Nanobody substitutions against a Microctonus BTB domain-containing protein

The target is a BTB domain-containing protein from Microctonus.

Target sequence: MIVIDEKEIPVHKIILAAYSPVFLAMFKAGMTESTNKRIVVADIEVDIMEKVVEFMYTGTINPVFEYDVLLSILKVADKYEIKDLKGLCEEKLSEKITIENVFEILEKNSLYGGPLLTKSVLYFMVKNKSSIIELEDFKDFYRRKPELLSDFFIYSIAADKGNL

Starting nanobody, numbered sequentially along the chain: QVQLVETGGGLVQAGGSLRLSCAASGNILSSNSVGWFRQAPGKQRELVAAILSNGKTAYADSVKGRFTISRDNTKGSVYLQMNSLKPEDTAVYYCAAGRLLSNENSLTYWGRGTQVTVSS

This is the structural model for those sequences.
Amino acid sequence: MIVIDEKEIPVHKIILAAYSPVFLAMFKAGMTESTNKRIVVADIEVDIMEKVVEFMYTGTINPVFEYDVLLSILKVADKYEIKDLKGLCEEKLSEKITIENVFEILEKNSLYGGPLLTKSVLYFMVKNKSSIIELEDFKDFYRRKPELLSDFFIYSIAADKGNL
Amino acid sequence: QVQLVETGGGLVQAGGSLRLSCAASGNILSSNSVGWFRQAPGKQRELVAAILSNGKTAYADSVKGRFTISRDNTKGSVYLQMNSLKPEDTAVYYCAAGRLLSNENSLTYWGRGTQVTVSS
């Protein structure tokens, strides 16, 4: 059982251990707590954890999930080191990058993303650089977190030199 | 009416082997996660091996290294190869198929079970 805010999510221990080195280590280290068959989890919404558990059994995630749900699942996948889910979320997020969401995805990817999503965000931004540099969201992001734009500037400059 | 049928149970001496088979009509076993559960008298039913719809396998610690679950997508059958059997493995073995393997939030199909008895 995974327990969040008194809600229980039924799951088989062997499935958790098969997908998550973090859960496997918890079962090995906390034998007394594992005999209670309960795992208390904080800071994760019940519906997000249910989607993660569904992935563990099915190997898929619902393709209609919005990018914000995918970001929430990605955070859980990173926390529990569920590599297959993390890769799948990065793939699906890469398909949903837009001018409207790219800066949120860039920021969240810096926290719990990986190389696939990093590359996809960079490609999207460089490909759309003419539109992106005009956005107030870009100017605001540049003032807040300029360090996350280093590769964007480097690759944009390289592209301009080839065309100037 | 979907029905899963287990075969291959029986009596075997300790150290021996058995191969359980699970069959179902249609594509139930090829399109779902499939698990082998066992229930000894007076004990709760436990999941001992699973093969998930993406092909990933999982095993209980008590059977890891001795049992192997496999799927034949051509026949739509699922197998449990049980090696190095111990008297503690004595139980009724059930095949189950579904999205979440007997999770109350999903439809799960069950067989009627096959007896495995391991004598010392």
């Amino acid at each position: 059982m995974i327990v969040i805010d008194e809600k229980e999510i039924p799951v088989h221990k062997i499935i958790l251990a098969a997908y998550s080195p973090v859960f496997l280590a918890m079962f090995k280290a906390g034998m007394t707590e594992s005999t209670n068959k309960r795992i208390v989890v904080a800071d994760i919404e019940v519906d997000i954890m249910e989607k993660v558990v569904e992935f563990m059994y099915t190997g898929t995630i619902n393709p209609v999930f919005e990018y914000d749900v995918l970001l929430s699942i990605l955070k859980v996948a990173d926390k529990y080191e569920i590599k297959d889910l993390k890769g799948l979320c990065e793939e699906k997020l890469s398909e949903k990058i837009t001018i409207e969401n790219v800066f949120e995805i860039l920021e969240k990817n810096s926290l719990y993303g990986g190389p696939l999503l990093t590359k996809s965000v960079l490609y999207f931004m460089v490909k759309n650089k003419s539109s992106i540099i005009e956005l107030e969201d870009f100017k605001d992001f540049y003032r807040r977190k300029p360090e996350l734009l280093s590769d964007f500037f480097i690759y944009s400059i390289a592209a301009d030199k080839g065309n100037l | 009416q979907v029905q899963l049928v287990e075969t291959g149970g029986g009596l075997v001496q300790a150290g021996g082997s058995l191969r359980l088979s699970c069959a179902a009509s249609g594509n139930i076993l090829s399109s779902n996660s499939v698990g082998w559960f066992r229930q000894a008298p007076g004990k709760q039913r436990e999941l001992v091996a699973a093969i998930l719809s993406n092909g990933k396998t999982a095993y209980a610690d008590s059977v890891k290294g001795r049992f192997t679950i496999s799927r034949d997508n051509t026949k739509g059958s699922v197998y449990l190869q049980m090696n190095s059997l111990k008297p503690e493995d004595t139980a009724v073995y059930y095949c189950a198929a579904g999205r979440l393997l007997s999770n109350e939030n999903s439809l799960t199909y069950w067989g009627r079970g096959t007896q495995v008895t391991v004598s010392s």

The structures here are modelled, and every effect on binding is a prediction drawn from them, not a measurement.

1. The first mutant combines N54R in CDR2 with S102D in CDR3. Binder Asn54 hydrogen-bonds to target Tyr19 and rests against Gly59, while binder Ser102 has no steady partner. The pair is expected to help and becomes the running best. Arg54 gives up the Tyr19 bond but reaches target Phe55 and bonds to the backbone of Gly59; Asp102 makes no lasting contact. Binder Ser53 and Leu100 gain bonds to target Gly59 and His12 respectively, and binder Lys56 loses one to target Ala18. Arginine's longer reach is a plausible reason for the gain, though neither substitution is tested alone.

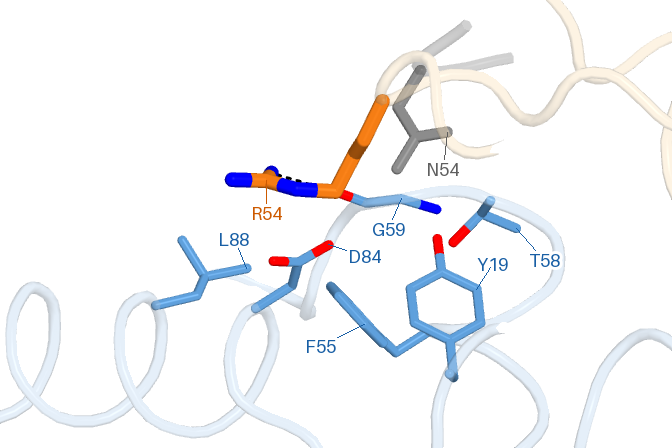
N54R near target Tyr19, Phe55 and Gly59, with the old side chain gray, the new one orange and target residues blue. Throughout, dashed lines are the polar contacts of just the one model drawn; the description keeps to bonds found in a majority of the models.

2. L52F and R54E both fall in CDR2, where Leu52 lies against target Ile15 and Tyr19, and Arg54 touches target Phe55 and Gly59. This mutant is far inferior by the score and is dropped. It cannot be placed reliably on the target, so there are no new contacts to read. Phenylalanine may crowd the helix carrying Ile15 and Tyr19, and a glutamate side chain cannot donate a hydrogen bond to a backbone carbonyl as arginine can.

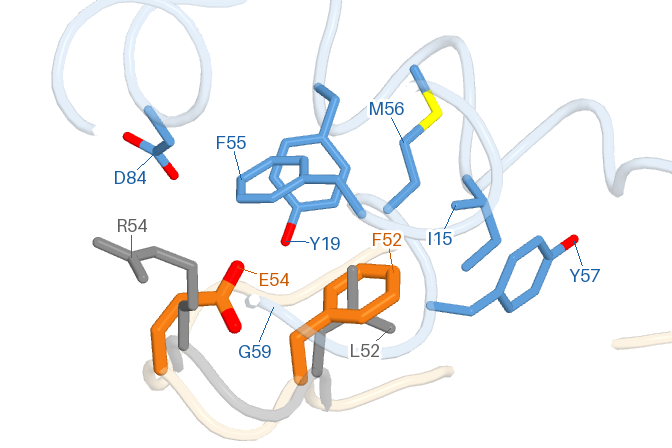
R54E and L52F laid onto the earlier design's pose, beside target Ile15, Tyr19 and Gly59.

3. Next come Y59F in CDR2 and L100Y in CDR3. Binder Tyr59 only grazes target Ile14, while Leu100 leans on target Tyr57 and bonds through its own backbone to target His12. The result is superior by the score, so both substitutions carry forward. Phe59 still grazes Ile14, and Tyr100 keeps the Tyr57 contact without the His12 bond. Elsewhere in the binder, Ser53 moves its bond from the backbone of target Gly59 to that of Tyr57, Lys56 regains its bond to target Ala18, Ala58 meets target Ile15, and Arg54 loses its Phe55 contact and Gly59 bond. Aromatic packing at position 100 or the resettling of CDR2 could account for the gain.

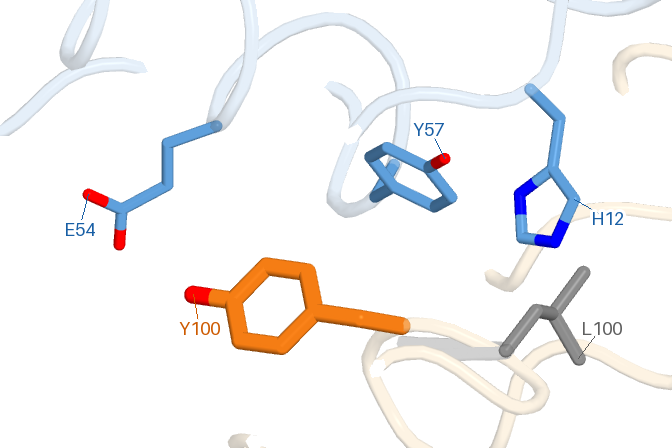
L100Y with target His12, Glu54 and Tyr57.

4. This mutant carries L52F, R54S and R99N. In the running best, Leu52 sits among target Ile15, Tyr19 and Tyr57, Arg54 touches target Gly59, and Arg99 in CDR3 forms a salt bridge with target Glu54 while contacting Thr58. Together the substitutions are expected to hurt badly, and none is kept. No dependable binding mode emerges. Phenylalanine at 52 is shared with mutant 2, which makes it a suspect, but shortening both arginines could also remove useful contact.

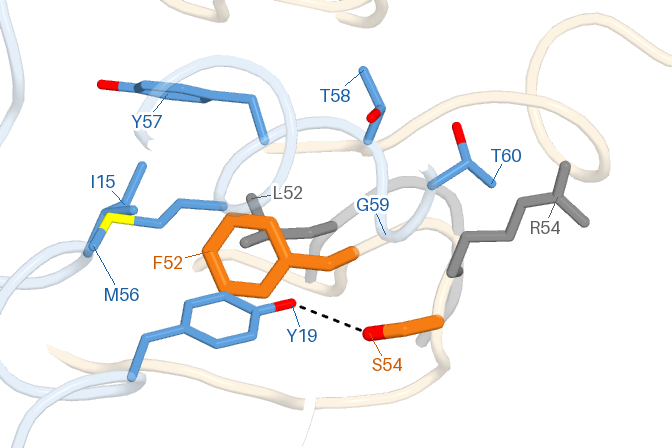
L52F and R54S with target Ile15, Tyr19, Tyr57 and Gly59.

5. S33E in CDR1 is paired with N103T in CDR3. Binder Ser33 hydrogen-bonds to the backbone of target Tyr57, and Asn103 lies against target Pro10 and bonds to its backbone. By the score the mutant is far inferior, leaving the running best unchanged. Its position on the target is uncertain. Glutamate may bring a negative charge too close to backbone oxygens, and the shorter, branched threonine may fail to reach the Pro10 loop.

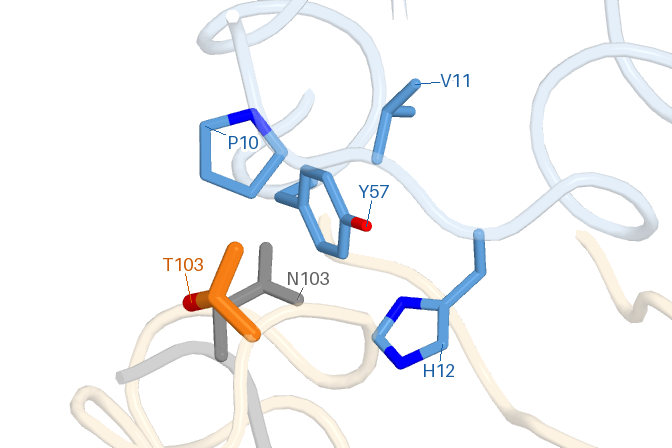
N103T overlaid on the earlier design's pose, near target Pro10, Val11 and His12.

6. T57F and F59H change CDR2 residues that only brush the target, Thr57 at target Ala18 and Phe59 at target Ile14. The pair is expected to hurt a great deal and is discarded. The modelled complex has no trustworthy arrangement, and such faint original contacts do not explain why. An effect on the shape of CDR2 itself is possible.

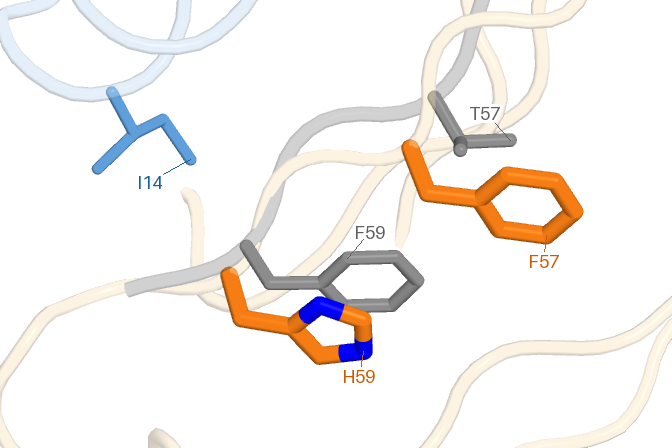
T57F and F59H with target Ile14.

7. Here the substitutions are S33D and T57R. Binder Ser33 holds the backbone of target Tyr57, and binder Thr57 skims target Ala18. This combination is much inferior by the score, and the running best stands. No clear docking position is found. As in mutant 5, an acid replaces a hydroxyl that can donate a hydrogen bond, suggesting that this backbone site disfavors negative charge. However, binder Thr57 also changes in mutant 6, so it could share the blame.

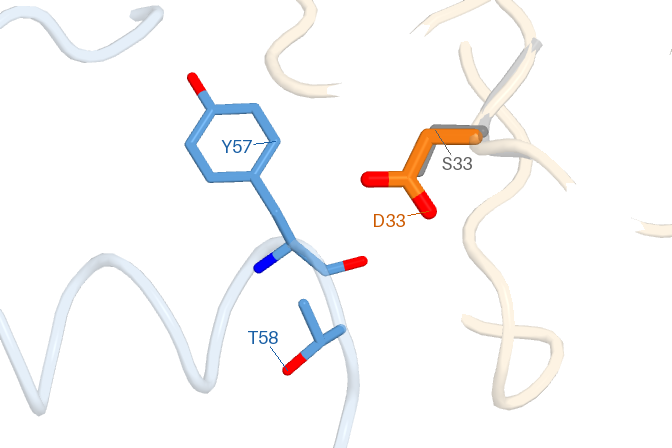
S33D placed on the earlier design's pose, next to target Tyr57 and Thr58.

8. S33M comes with K56T in CDR2. Ser33 has its bond to target Tyr57, while binder Lys56 lies along target Ala18 and Tyr19 and bonds to the Ala18 backbone. These changes are expected to hurt severely and are left behind. The prediction does not settle on an interface. Methionine offers no substitute for serine's hydroxyl, and threonine is probably too short to reproduce lysine's packing and bond, so either could be responsible.

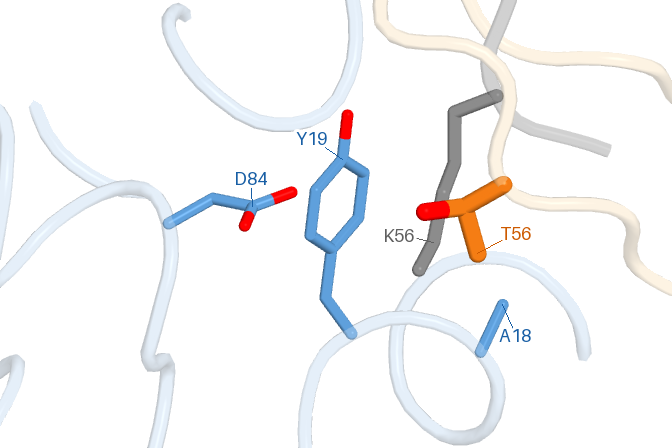
K56T with target Ala18, Tyr19 and Asp84.

9. S33N, S53A and R99L alter one residue in each CDR. Ser33 bonds to the backbone of target Tyr57, Ser53 to those of target Tyr57 and Thr58, and Arg99 pairs with target Glu54 and touches Thr58. The mutant is superior by the score and takes over as the running best. Asn33 keeps the Tyr57 bond, Ala53 nestles against Thr58, and Leu99 only brushes Tyr57 and Thr58. Binder Arg54 recovers its bond to target Gly59, and Asn103 gains contact with target His12. The salt bridge is evidently dispensable in this combination. Perhaps asparagine's amide maintains the backbone anchor while the other changes let neighboring loops seat better.

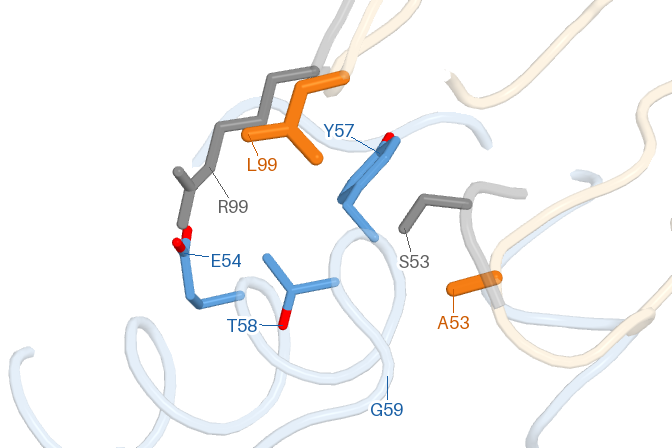
S53A and R99L with target Glu54, Tyr57 and Thr58.

10. L52W is combined with N103E. Binder Leu52 now rests on target Ile15, and Asn103 contacts target Pro10 and His12 while hydrogen-bonding to Tyr57. The substitutions are expected to hurt heavily, so neither stays. With no credible placement to inspect, the reasons are guesses: tryptophan may be too large beside Ile15, and glutamate adds length and charge while removing asparagine's donor group.

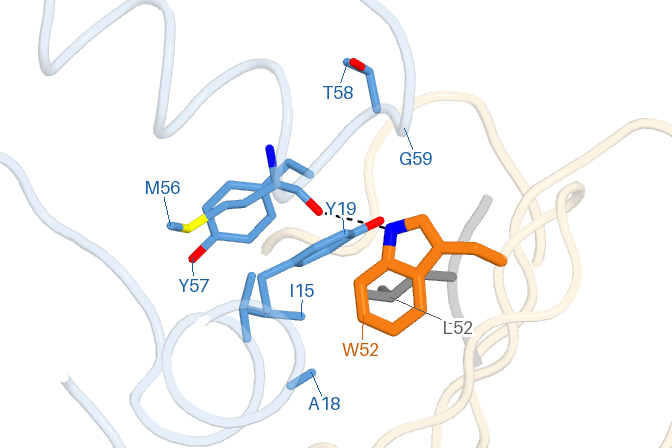
L52W among target Ile15, Ala18, Tyr19 and Tyr57.

11. L52I and Y100I put isoleucine into CDR2 and CDR3. Leu52 touches target Ile15, and Tyr100 now lies against target Glu54 and Tyr57, with a hydrogen bond to Glu54. The score marks this mutant as far inferior, and it is set aside. Its binding geometry is unresolved. Isoleucine at 100 lacks both the ring and the hydroxyl of tyrosine. At 52 it matches leucine in size, so any harm there would more likely come from branching near the backbone than from bulk.

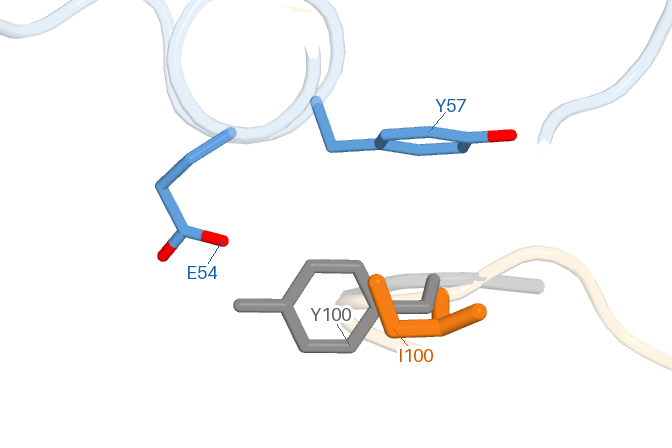
Y100I superimposed on the earlier design's pose, with target Glu54 and Tyr57.

12. L52H and R54Q replace the CDR2 residues that contact target Ile15 and bond to the backbone of target Gly59, respectively. They are expected to hurt greatly, and the running best is retained. No convincing complex is predicted. Polar histidine is probably a poor partner for Ile15, and glutamine may fall short of Gly59. Every replacement of Leu52 has accompanied a large drop, hinting that both its shape and its hydrophobicity matter, although it never changes alone.

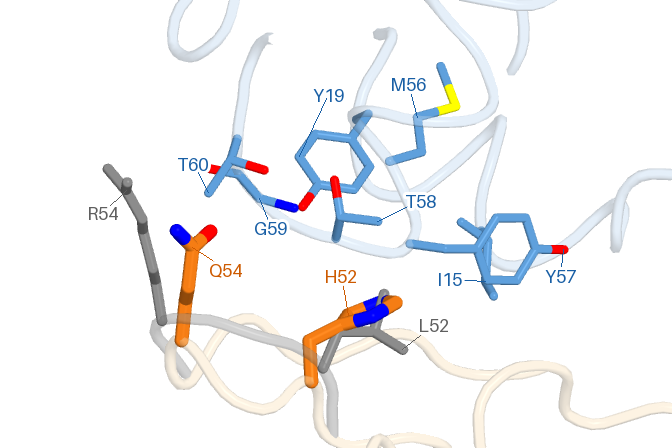
L52H and R54Q laid onto the earlier design's pose, near target Ile15, Tyr19 and Gly59.

13. This mutant has N33W, K56Q and A58W. Binder Asn33 bonds to the backbone of target Tyr57, Lys56 engages target Ala18 and Tyr19, and Ala58 in CDR2 sits against target Ile14 and Ile15. It proves far inferior by the score and is not carried on. The model gives no firm orientation. Tryptophan could overfill either close contact, particularly the space occupied by alanine's methyl group, and glutamine loses lysine's charge and some of its reach.

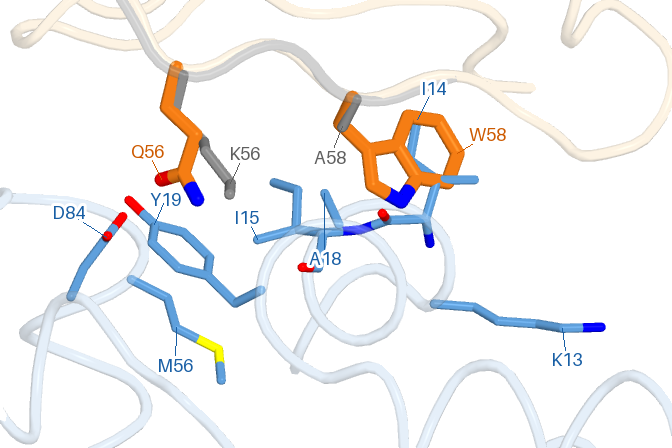
A58W and K56Q on the earlier design's pose, with target Ile14, Ile15, Ala18 and Tyr19.

14. N33S and L99R restore two starting residues while leaving Ala53 in place. Asn33 holds the backbone of target Tyr57, and Leu99 lightly touches target Tyr57 and Thr58. The reversal is expected to hurt, so Asn33 and Leu99 remain. Ser33 makes the same backbone bond, and Arg99 regains its salt bridge to target Glu54 and packing with Thr58. Binder Leu52 and Leu101 pick up target Tyr19 and Tyr57 respectively, while Asn103 loses target His12. These contacts do not readily explain the decline. The comparison supports Asn33 and Leu99 as a pair, and shows that an added salt bridge need not mean a better design.

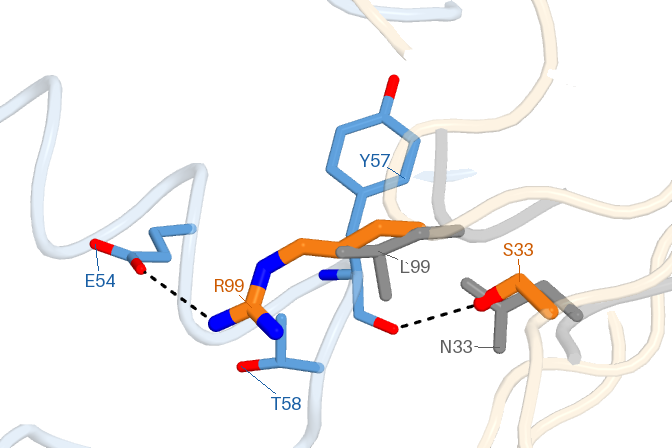
L99R and N33S with target Glu54, Tyr57 and Thr58.

15. K56W and A58W both face one target helix. Binder Lys56 bonds to the backbone of target Ala18 and lies along Ala18 and Tyr19, and binder Ala58 meets target Ile14 and Ile15. The mutant is greatly inferior by the score, and the running best holds. It has no well-defined position on the target. Two bulky rings may push CDR2 away from the helix; A58W is also present in mutant 13, which fits that reading without proving it.

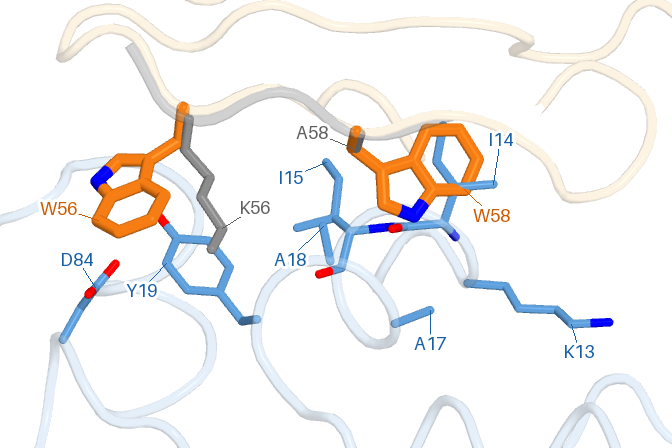
K56W and A58W overlaid on the earlier design's pose, beside target Ile14, Ile15, Ala18 and Tyr19.

The overall best is mutant 9, carrying S33N, S53A, N54R, Y59F, R99L, L100Y and S102D. It is far superior to the start by the score, and its interface is predicted with moderate confidence.

Final sequence: QVQLVETGGGLVQAGGSLRLSCAASGNILSSNNVGWFRQAPGKQRELVAAILARGKTAFADSVKGRFTISRDNTKGSVYLQMNSLKPEDTAVYYCAAGLYLDNENSLTYWGRGTQVTVSS

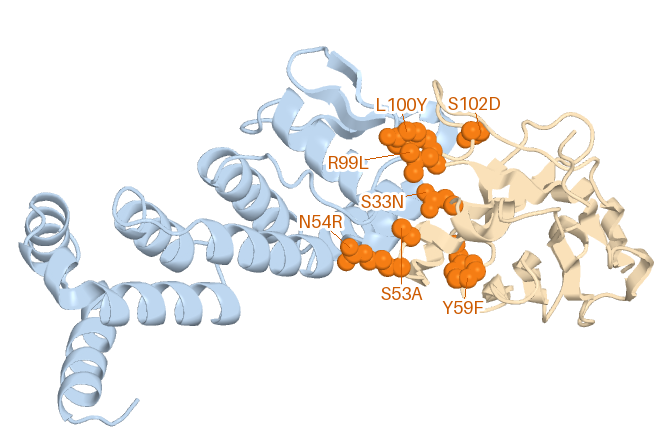
The whole final complex, with the target pale blue, the binder pale orange and side chains that differ from the start as orange spheres.

Against this target, the predictions favor compact hydrophobic side chains around the Ile14 to Tyr19 helix: framework Leu47 on target His12 and Ile14, Leu52 on target Ile15, and Ala58 on both isoleucines. They also favor hydrogen-bond donors that reach the target backbone, with binder Asn33 at Tyr57, Arg54 at Gly59 and Lys56 at Ala18, alongside a small Ala53 against target Thr58. In CDR3, the preferred design sets aromatic Tyr100 against target Glu54 and Tyr57, Leu101 and Asp102 against target His12, and the neutral amide of Asn103 among target Pro10, His12 and Tyr57.

The predictions disfavor designs that replace binder Leu52, Lys56 or the lightly contacting Thr57, put tryptophan at 58, or place an acidic or large hydrophobic residue at 33. They also prefer Asn33 with Leu99 over Ser33 with the salt-bridging Arg99. Because every mutant changes several residues, each single-position preference remains an inference.